User: The target is an HTH merR-type domain-containing protein: MSHYLISDIAKKTDLSTDTIRFYEKRGLIQPNFRASNQYRYYGEEALKRLIFIKRCRALGMSIKEIEYLIQLEQNPEQDCCEVNQMIDQHLIDISNKIKELQLFKKQLMALRESCNTPTTIDHCQILKALESIENS
The starting design is a 94-residue minibinder: GELEREIYRLLAEGDLDEVLRLVAENVDRIEDTFLLEDVVEEFEGRAEEFVDMLIEEIRAGNMSLNVRDLIRRVAKNPDYPPELKRRLARAASS

The two are predicted to dock like this:
């Protein structure tokens, strides 16, 4: 049975040791303690759990959502309606973030287009627009 | 980067006073969006302090992508008191 120090499991998962300690504090993973051993050791279940957490985080899931998904694995007869709702909400959230980024892009494009020729700082239309309420 | 690792270290140690200071001073340098969510969740028990920090950023004119992201995450978090969420929303819309 494989046992990993935190540095080993961090390398295997491409996570920092600080991130792994945070997940441990939040109860998402647990080390396999040794009786007289002052070092934390992690087993294959911790490795699998960290890979799962990393996949969930890549989709934008919160720690609370990941805790919920872990609990659902212990209740396989529960329907998946709440999981579907969670995914649907994340789709809405990412769509809204895309719209917000598109708005920022439009604002930057407008600023850049306000100065189409090289000039000096004294005559910079971008700086004038940033100083103006109507164009900021 | 080192900023994000330091914040996670402080979160793991429970030093929320220093986390708040680092976030307030460095919000626009945080590149890890997972960290932004984790900070919001960790401050659920000190929600007024976190909301006040965001309002101070808004009043200073900082409506960067990270500040906007934090505002949205607080608004969506059911464990933040509704009055604080309304206060934050009013500050963001002014």
């Amino acid at each position: 049975m494989s046992h990993y120090l935190i540095s080993d499991i961090a390398k295997k998962t491409d996570l920092s040791t600080d991130t792994i300690r945070f997940y441990e504090k939040r109860g998402l993973i647990q080390p396999n303690f040794r009786a007289s051993n002052q070092y934390r050791y992690y087993g294959e279940e911790a490795l699998k759990r960290l890979i799962f957490i990393k996949r969930c985080r890549a989709l934008g899931m919160s720690i609370k959502e990941i805790e919920y998904l872990i609990q659902l694995e212990q209740n396989p007869e529960q329907d998946c309606c709440e999981v579907n709702q969670m995914i649907d909400q994340h789709l809405i959230d990412i769509s809204n973030k895309i719209k917000e980024l598109q708005l920022f892009k439009k604002q930057l494009m407008a600023l850049r287009e306000s100065c189409n020729t090289p000039t000096t700082i004294d005559h910079c239309q971008i700086l004038k627009a940033l100083e103006s309420i109507e164009n900021s | 980067g080192e900023l994000e690792r330091e914040i996670y270290r402080l979160l793991a140690e429970g030093d929320l006073d220093e986390v708040l200071r680092l976030v307030a001073e460095n919000v626009d340098r945080i590149e890890d969006t997972f960290l932004l969510e984790d900070v919001v969740e960790e401050f659920e028990g000190r929600a007024e302090e976190f909301v006040d920090m965001l309002i101070e950023e808004i009043r200073a004119g900082n409506m960067s992508l990270n500040v906007r992201d934090l505002i949205r995450r607080v608004a969506k978090n059911p464990d933040y008191p509704p009055e604080l969420k309304r206060r934050l929303a009013r500050a963001a819309s002014s």
Where do they meet?

Expert: Binder helix 1 lies against target Asp18, Arg21 and Phe22. Helix 3 also reaches target Phe22, and sets acidic side chains against target Lys25, Arg26, Arg57 and Lys64. Helix 5 meets the target's helical stretch from Asp93 to Phe104. All structures and binding outcomes here are predictions, untested by experiment.

User: The first trial is p.Arg68Ser. In binder helix 5, Arg68 rests against target Glu100 and Phe104. What happens?

Expert: Predicted binding is about the same, so the start remains the running best. Ser68 makes no lasting contact, and binder Leu65 loses target Leu101, suggesting that this packing contributes little.

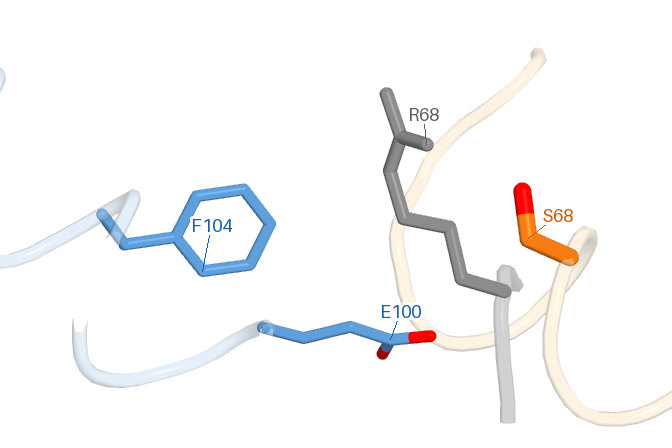
Binder p.Arg68Ser is shown with the old side chain gray, the new one orange, and target Glu100 and Phe104 blue. Dashes in these pictures mark polar contacts in a single prediction; a bond that most other predictions lack is treated as absent in the text.

User: What about p.Glu6Leu + p.Glu37Gln? Glu6 in helix 1 has no stable target contact, while Glu37 in helix 3 touches target Ser62.

Expert: The pair is expected to enhance affinity, and both are carried forward. Leu6 has no partner either, but Gln37 keeps target Ser62 and adds hydrogen bonds to target Arg57 and the Gly60 backbone. An amide can donate hydrogen bonds as well as accept them, which may help, though neither substitution is tested alone.

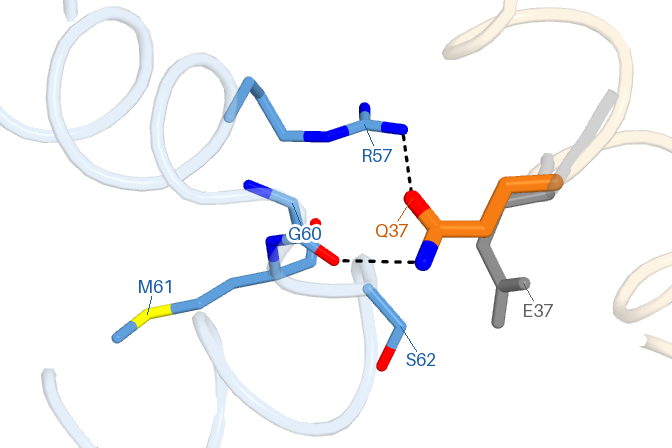
Binder p.Glu37Gln appears beside target Arg57, Gly60, Met61 and Ser62.

User: Binder Leu11, in helix 1, lies against target Phe22, and its backbone hydrogen-bonds to target Lys25. How does p.Leu11Pro fare?

Expert: It is predicted to bind far worse and is dropped. The binder can no longer be placed reliably. Proline lacks a backbone amide hydrogen and probably distorts the helix where it meets the target.

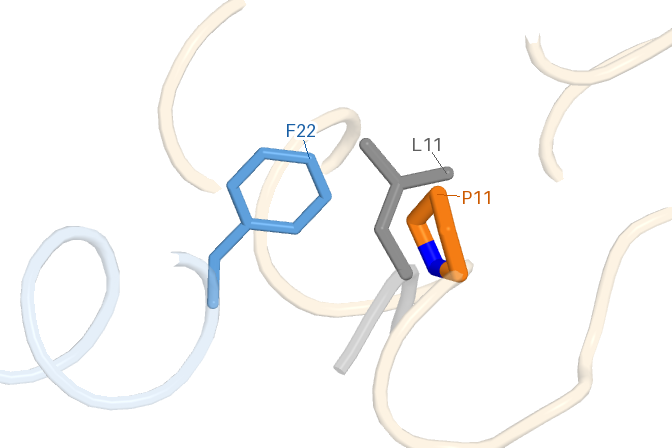
Binder p.Leu11Pro is drawn with target Phe22.

User: And p.Arg9Trp, where the helix 1 arginine touches target Asp18?

Expert: This underperforms the running best in silico, so Arg9 stays. Tryptophan still touches target Asp18, but a neutral ring likely suits that carboxylate less than a positive charge does.

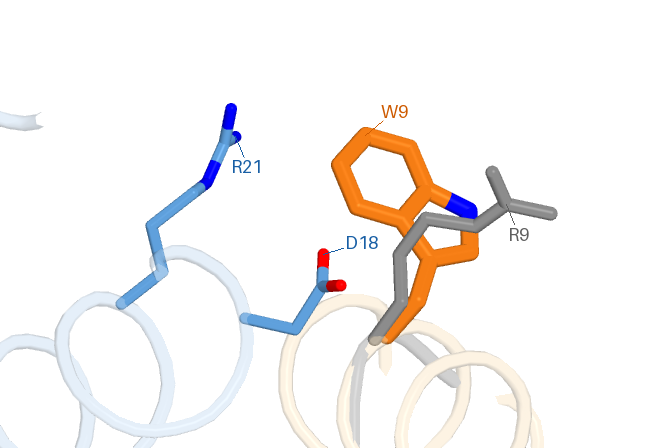
Target Asp18 and Arg21 accompany binder p.Arg9Trp.

User: What does p.Asp38Ser + p.Arg68Lys do? Asp38 in helix 3 touches target Phe22 and forms a salt bridge with target Arg57; binder Arg68 touches target Phe104.

Expert: Expected affinity hardly moves, and neither is kept. Ser38 retains the packing without the salt bridge, and Lys68 has no consistent partner. Binder Phe34 and Gln37 lose their hydrogen bonds to the target. However, binder Tyr8 and Asp32 now engage target Arg57, and binder Phe34 reaches target Tyr23, which may compensate.

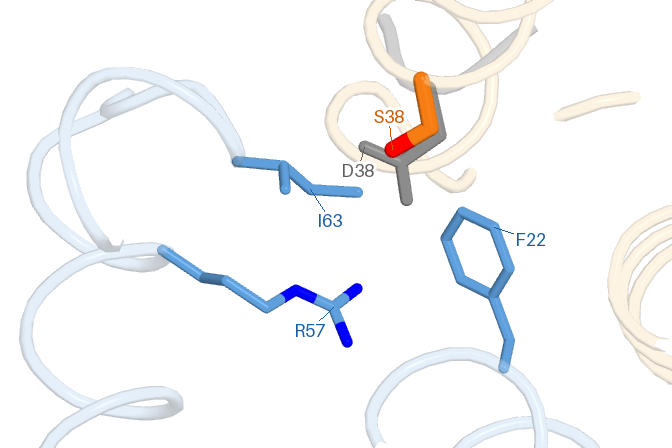
Binder p.Asp38Ser is shown with target Phe22, Arg57 and Ile63.

User: Binder Tyr8, in helix 1, sits against target Asp18, Thr19 and Phe22. What follows from p.Tyr8His?

Expert: A large drop in affinity is expected, so tyrosine stays. No dependable bound arrangement emerges. The smaller, more polar imidazole may cover this patch poorly.

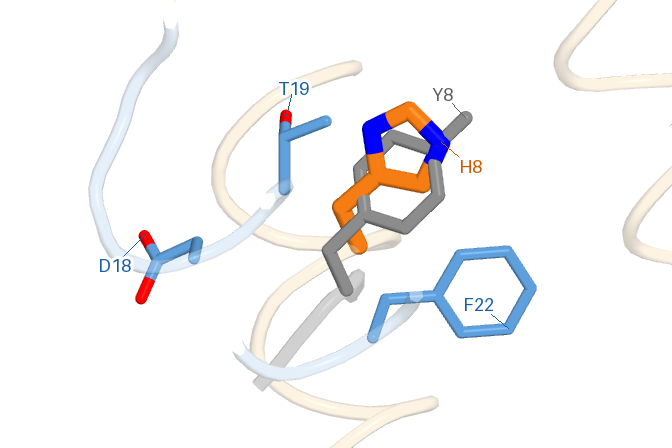
Binder p.Tyr8His appears with target Asp18, Thr19 and Phe22.

User: How about p.Asp38Trp, replacing the aspartate that meets target Phe22 and Arg57?

Expert: It underperforms severely in silico and is discarded. There is no trustworthy model of its contacts. Since the serine variant loses the charge without an overall penalty, the indole's bulk is a plausible cause.

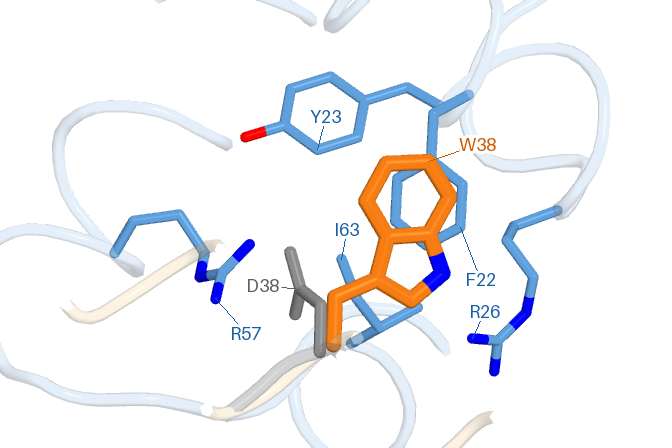
Binder p.Asp38Trp is laid onto the earlier design's pose, among target Phe22, Tyr23, Arg26, Arg57 and Ile63.

User: In binder helix 5, Lys76 forms a salt bridge with target Asp93. What does p.Lys76Asn change?

Expert: Predicted binding is essentially level, and the running best stands. Asn76 holds no contact, so the bridge seems dispensable, perhaps because water competes for both charges.

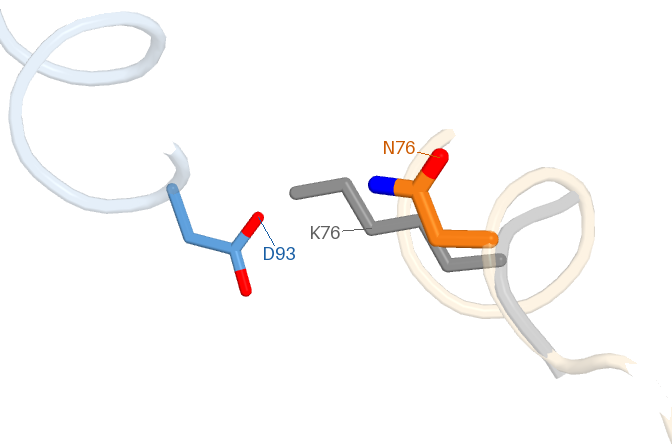
Binder p.Lys76Asn is drawn with target Asp93.

User: And p.Ala12Glu? This helix 1 alanine nestles against target Arg21 and Phe22.

Expert: The variant is predicted to bind worse and is set aside. Glu12 keeps both contacts and adds packing and a backbone hydrogen bond with target Lys25, so the contacts don't explain the loss. Partly burying a charge beside an aromatic ring might be costly.

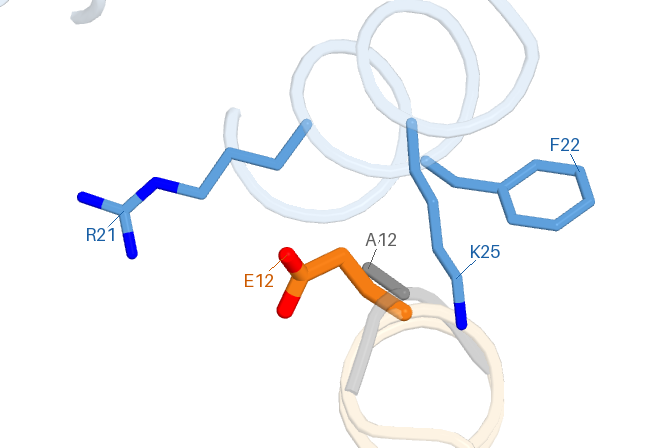
Target Arg21, Phe22 and Lys25 are shown around binder p.Ala12Glu.

User: Binder Phe34, in helix 3, leans on target Arg57 and hydrogen-bonds to it through its own backbone. What about p.Phe34Trp?

Expert: It outperforms in silico and becomes the running best. Trp34 keeps those interactions and adds a hydrogen bond to the backbone of target Arg57. The indole NH, a donor that phenylalanine lacks, is the likely reason.

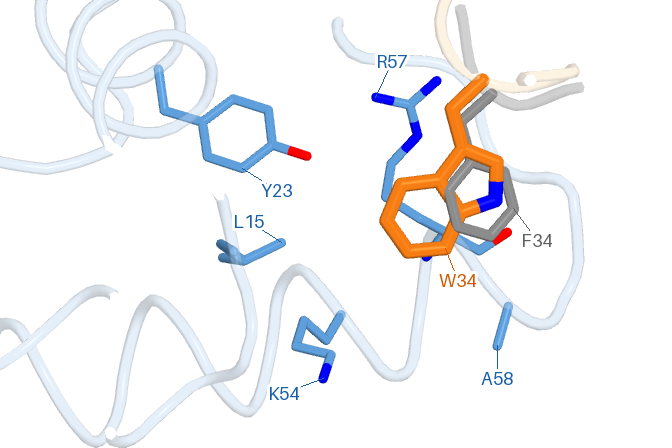
Binder p.Phe34Trp appears among target Leu15, Tyr23, Lys54, Arg57 and Ala58.

User: What happens with p.Glu13His, at a helix 1 position without a regular target partner?

Expert: No real change in affinity is expected, and Glu13 stays. Histidine finds no partner either, which probably explains the tie.

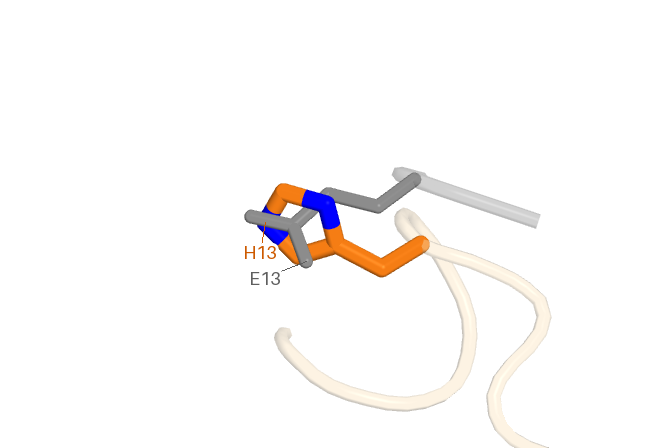
Binder p.Glu13His is shown with no target residue near enough to draw.

User: And p.Arg5Ile + p.Glu13Gln? Both lie in helix 1, where Arg5 touches target Ser16 and Glu13 is unengaged.

Expert: Together they are expected to reduce affinity, so neither is kept. Ile5 touches target Asp18 instead, and Gln13 only grazes target Lys25. A hydrophobic side chain may suit this polar patch less than arginine, but the trial cannot separate the substitutions.

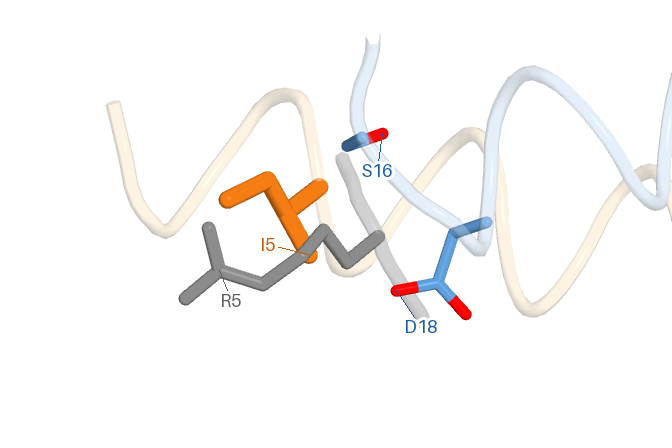
Binder p.Arg5Ile is drawn beside target Ser16 and Asp18.

User: Binder Trp34 lies against target Arg57, with hydrogen bonds involving the backbone of each. How does p.Trp34Asn compare?

Expert: It is predicted to bind better and is carried forward. Asn34 preserves those interactions and adds a hydrogen bond to the side chain of target Arg57, although binder Gln37 loses its bonds to target Arg57 and Gly60. Across phenylalanine, tryptophan and asparagine, hydrogen bonding appears to matter more than size.

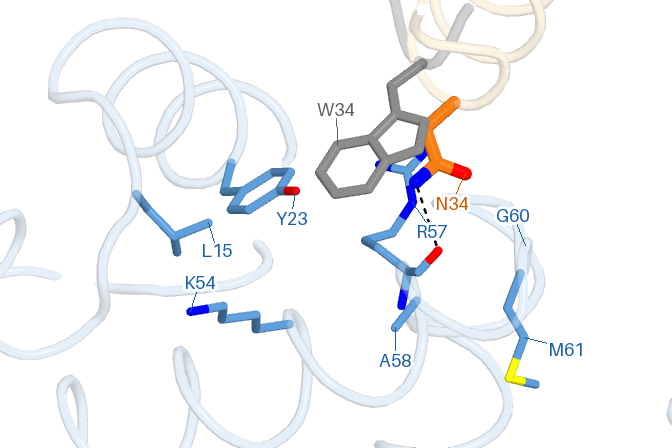
Binder p.Trp34Asn appears with target residues including Tyr23, Lys54, Arg57 and Gly60.

User: What about p.Glu13Trp + p.Asp38Val? Binder Glu13 now brushes target Lys25, and binder Asp38 still meets target Phe22 and Arg57.

Expert: Predicted binding is far worse, and both are dropped. The complex is too uncertain to read contacts from. Valine is the likelier cause, being nonpolar, branched near the backbone and a modest helix former, but Trp13 cannot be excluded.

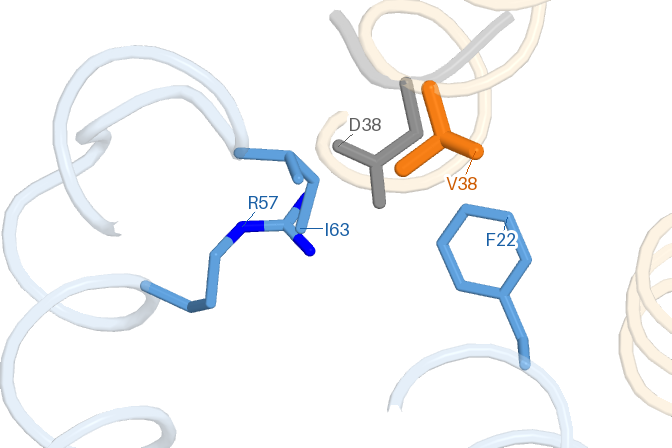
Binder p.Asp38Val is shown beside target Phe22, Arg57 and Ile63.

User: Binder Tyr8 covers target Asp18, Thr19 and Phe22, and binder Arg68 touches target Phe104. What comes of p.Tyr8Phe + p.Arg68Asp?

Expert: The pair underperforms in silico and is not retained. Phe8 covers the same residues, Asp68 makes no lasting contact, and binder Asn34 loses a hydrogen bond to target Arg57. The missing hydroxyl, or a new negative charge near target Glu100, could be responsible.

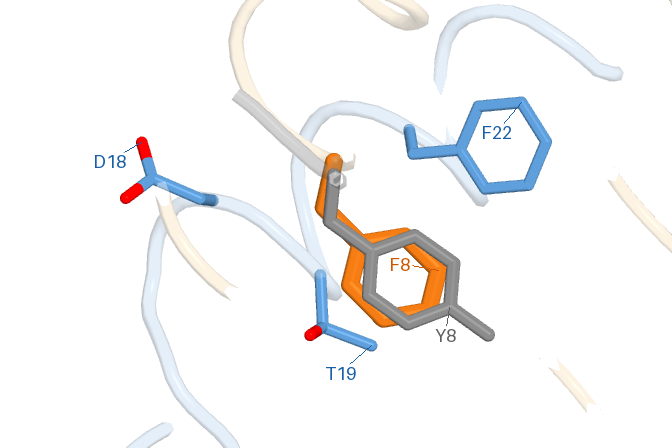
Target Asp18, Thr19 and Phe22 accompany binder p.Tyr8Phe.

User: And p.Gly1Ser, at the binder's N-terminus, which has no stable target contact?

Expert: It ties in silico, leaving the running best in place. Ser1 is also unengaged. A salt bridge appears between binder Glu42 and target Lys25, without evident benefit.

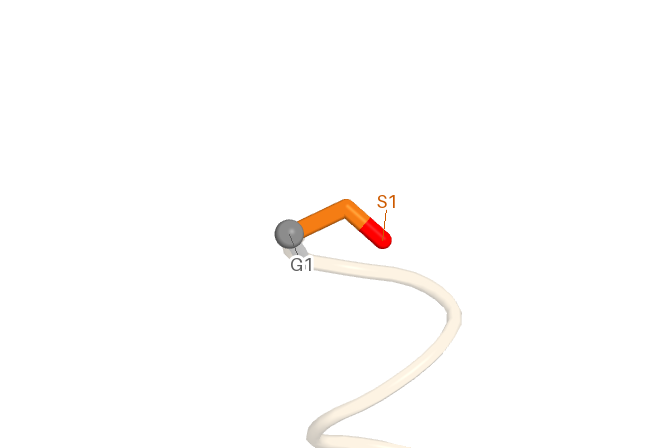
Binder p.Gly1Ser is shown with no target residue within drawing range.

User: What does p.Arg68Gln + p.Asn77Met do? Arg68 rests on target Phe104, and Asn77, in a binder loop, just brushes target Lys64.

Expert: The variant is predicted to bind about as well, and neither is adopted. Gln68 lets go of the target, Met77 remains marginal, and binder Glu42 again pairs with target Lys25. Both substituted positions seem peripheral.

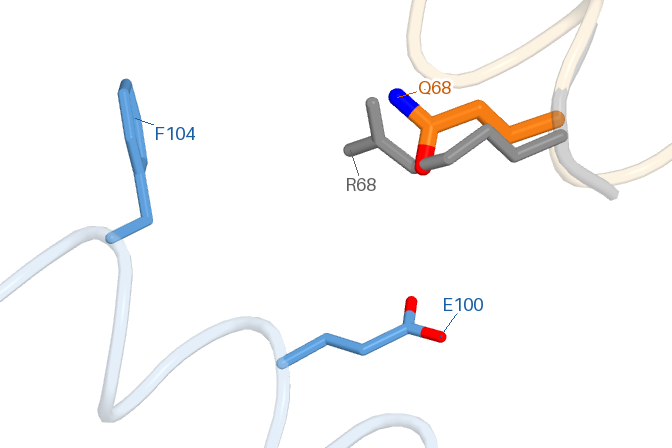
Binder p.Arg68Gln appears with target Glu100 and Phe104.

User: How about p.Glu57Lys, in binder helix 4, where the glutamate has no target partner?

Expert: Expected affinity is much the same, so Glu57 stays. Lysine makes no contact either, and the charge reversal is probably too distant to matter.

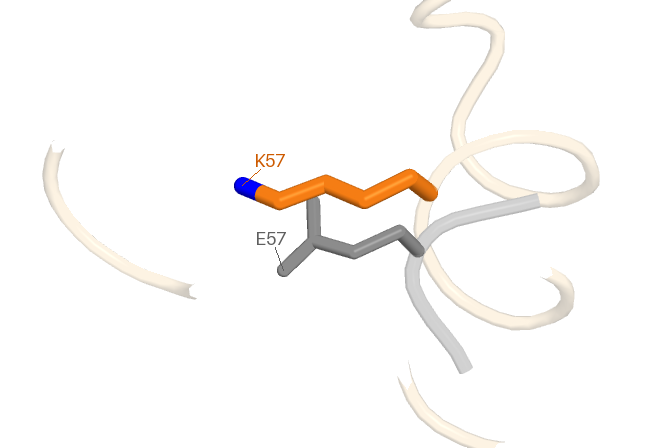
Binder p.Glu57Lys is drawn without target residues, as none is close enough.

User: Which design is best overall?

Expert: It carries p.Glu6Leu + p.Phe34Asn + p.Glu37Gln relative to the start, and is predicted to bind far better, with a confidently modelled interface. Its sequence is: GELERLIYRLLAEGDLDEVLRLVAENVDRIEDTNLLQDVVEEFEGRAEEFVDMLIEEIRAGNMSLNVRDLIRRVAKNPDYPPELKRRLARAASS

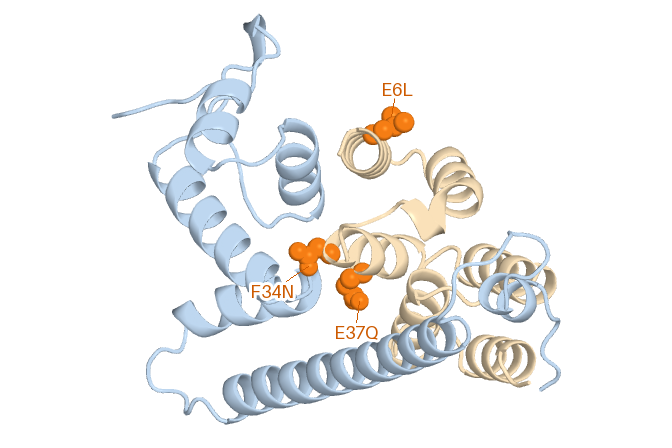
The whole final complex shows the target in pale blue and the binder in pale orange, with side chains that differ from the start as orange spheres.

User: What does this target want from a binder?

Expert: The predictions favor an intact helix 1 against target Asp18 and Phe22, with binder Tyr8, Leu11 and a small Ala12 providing the packing. They also favor arginine at binder position 9, and possibly at 5.

In helix 3, they favor a side chain at position 34 that hydrogen-bonds to both the backbone and side chain of target Arg57, with asparagine the best of those tried. Binder position 38 appears to need something small and polar, such as aspartate. Gln37 is supported only together with Leu6. Binder Glu41, Glu42, Glu44 and Asp79 pair with target Arg26 or Lys64, and binder Asp69 and Arg72 with target Lys97 and Glu100, but no trial substitutes them. Binder positions 1, 13, 57, 68, 76 and 77 tolerate at least some change.

The predictions argue against proline at binder position 11, histidine at 8, tryptophan at 9 or 38, and glutamate at 12. Ile5, Phe8, Val38 and Asp68 in the binder are also suspect, though each is seen only alongside another substitution.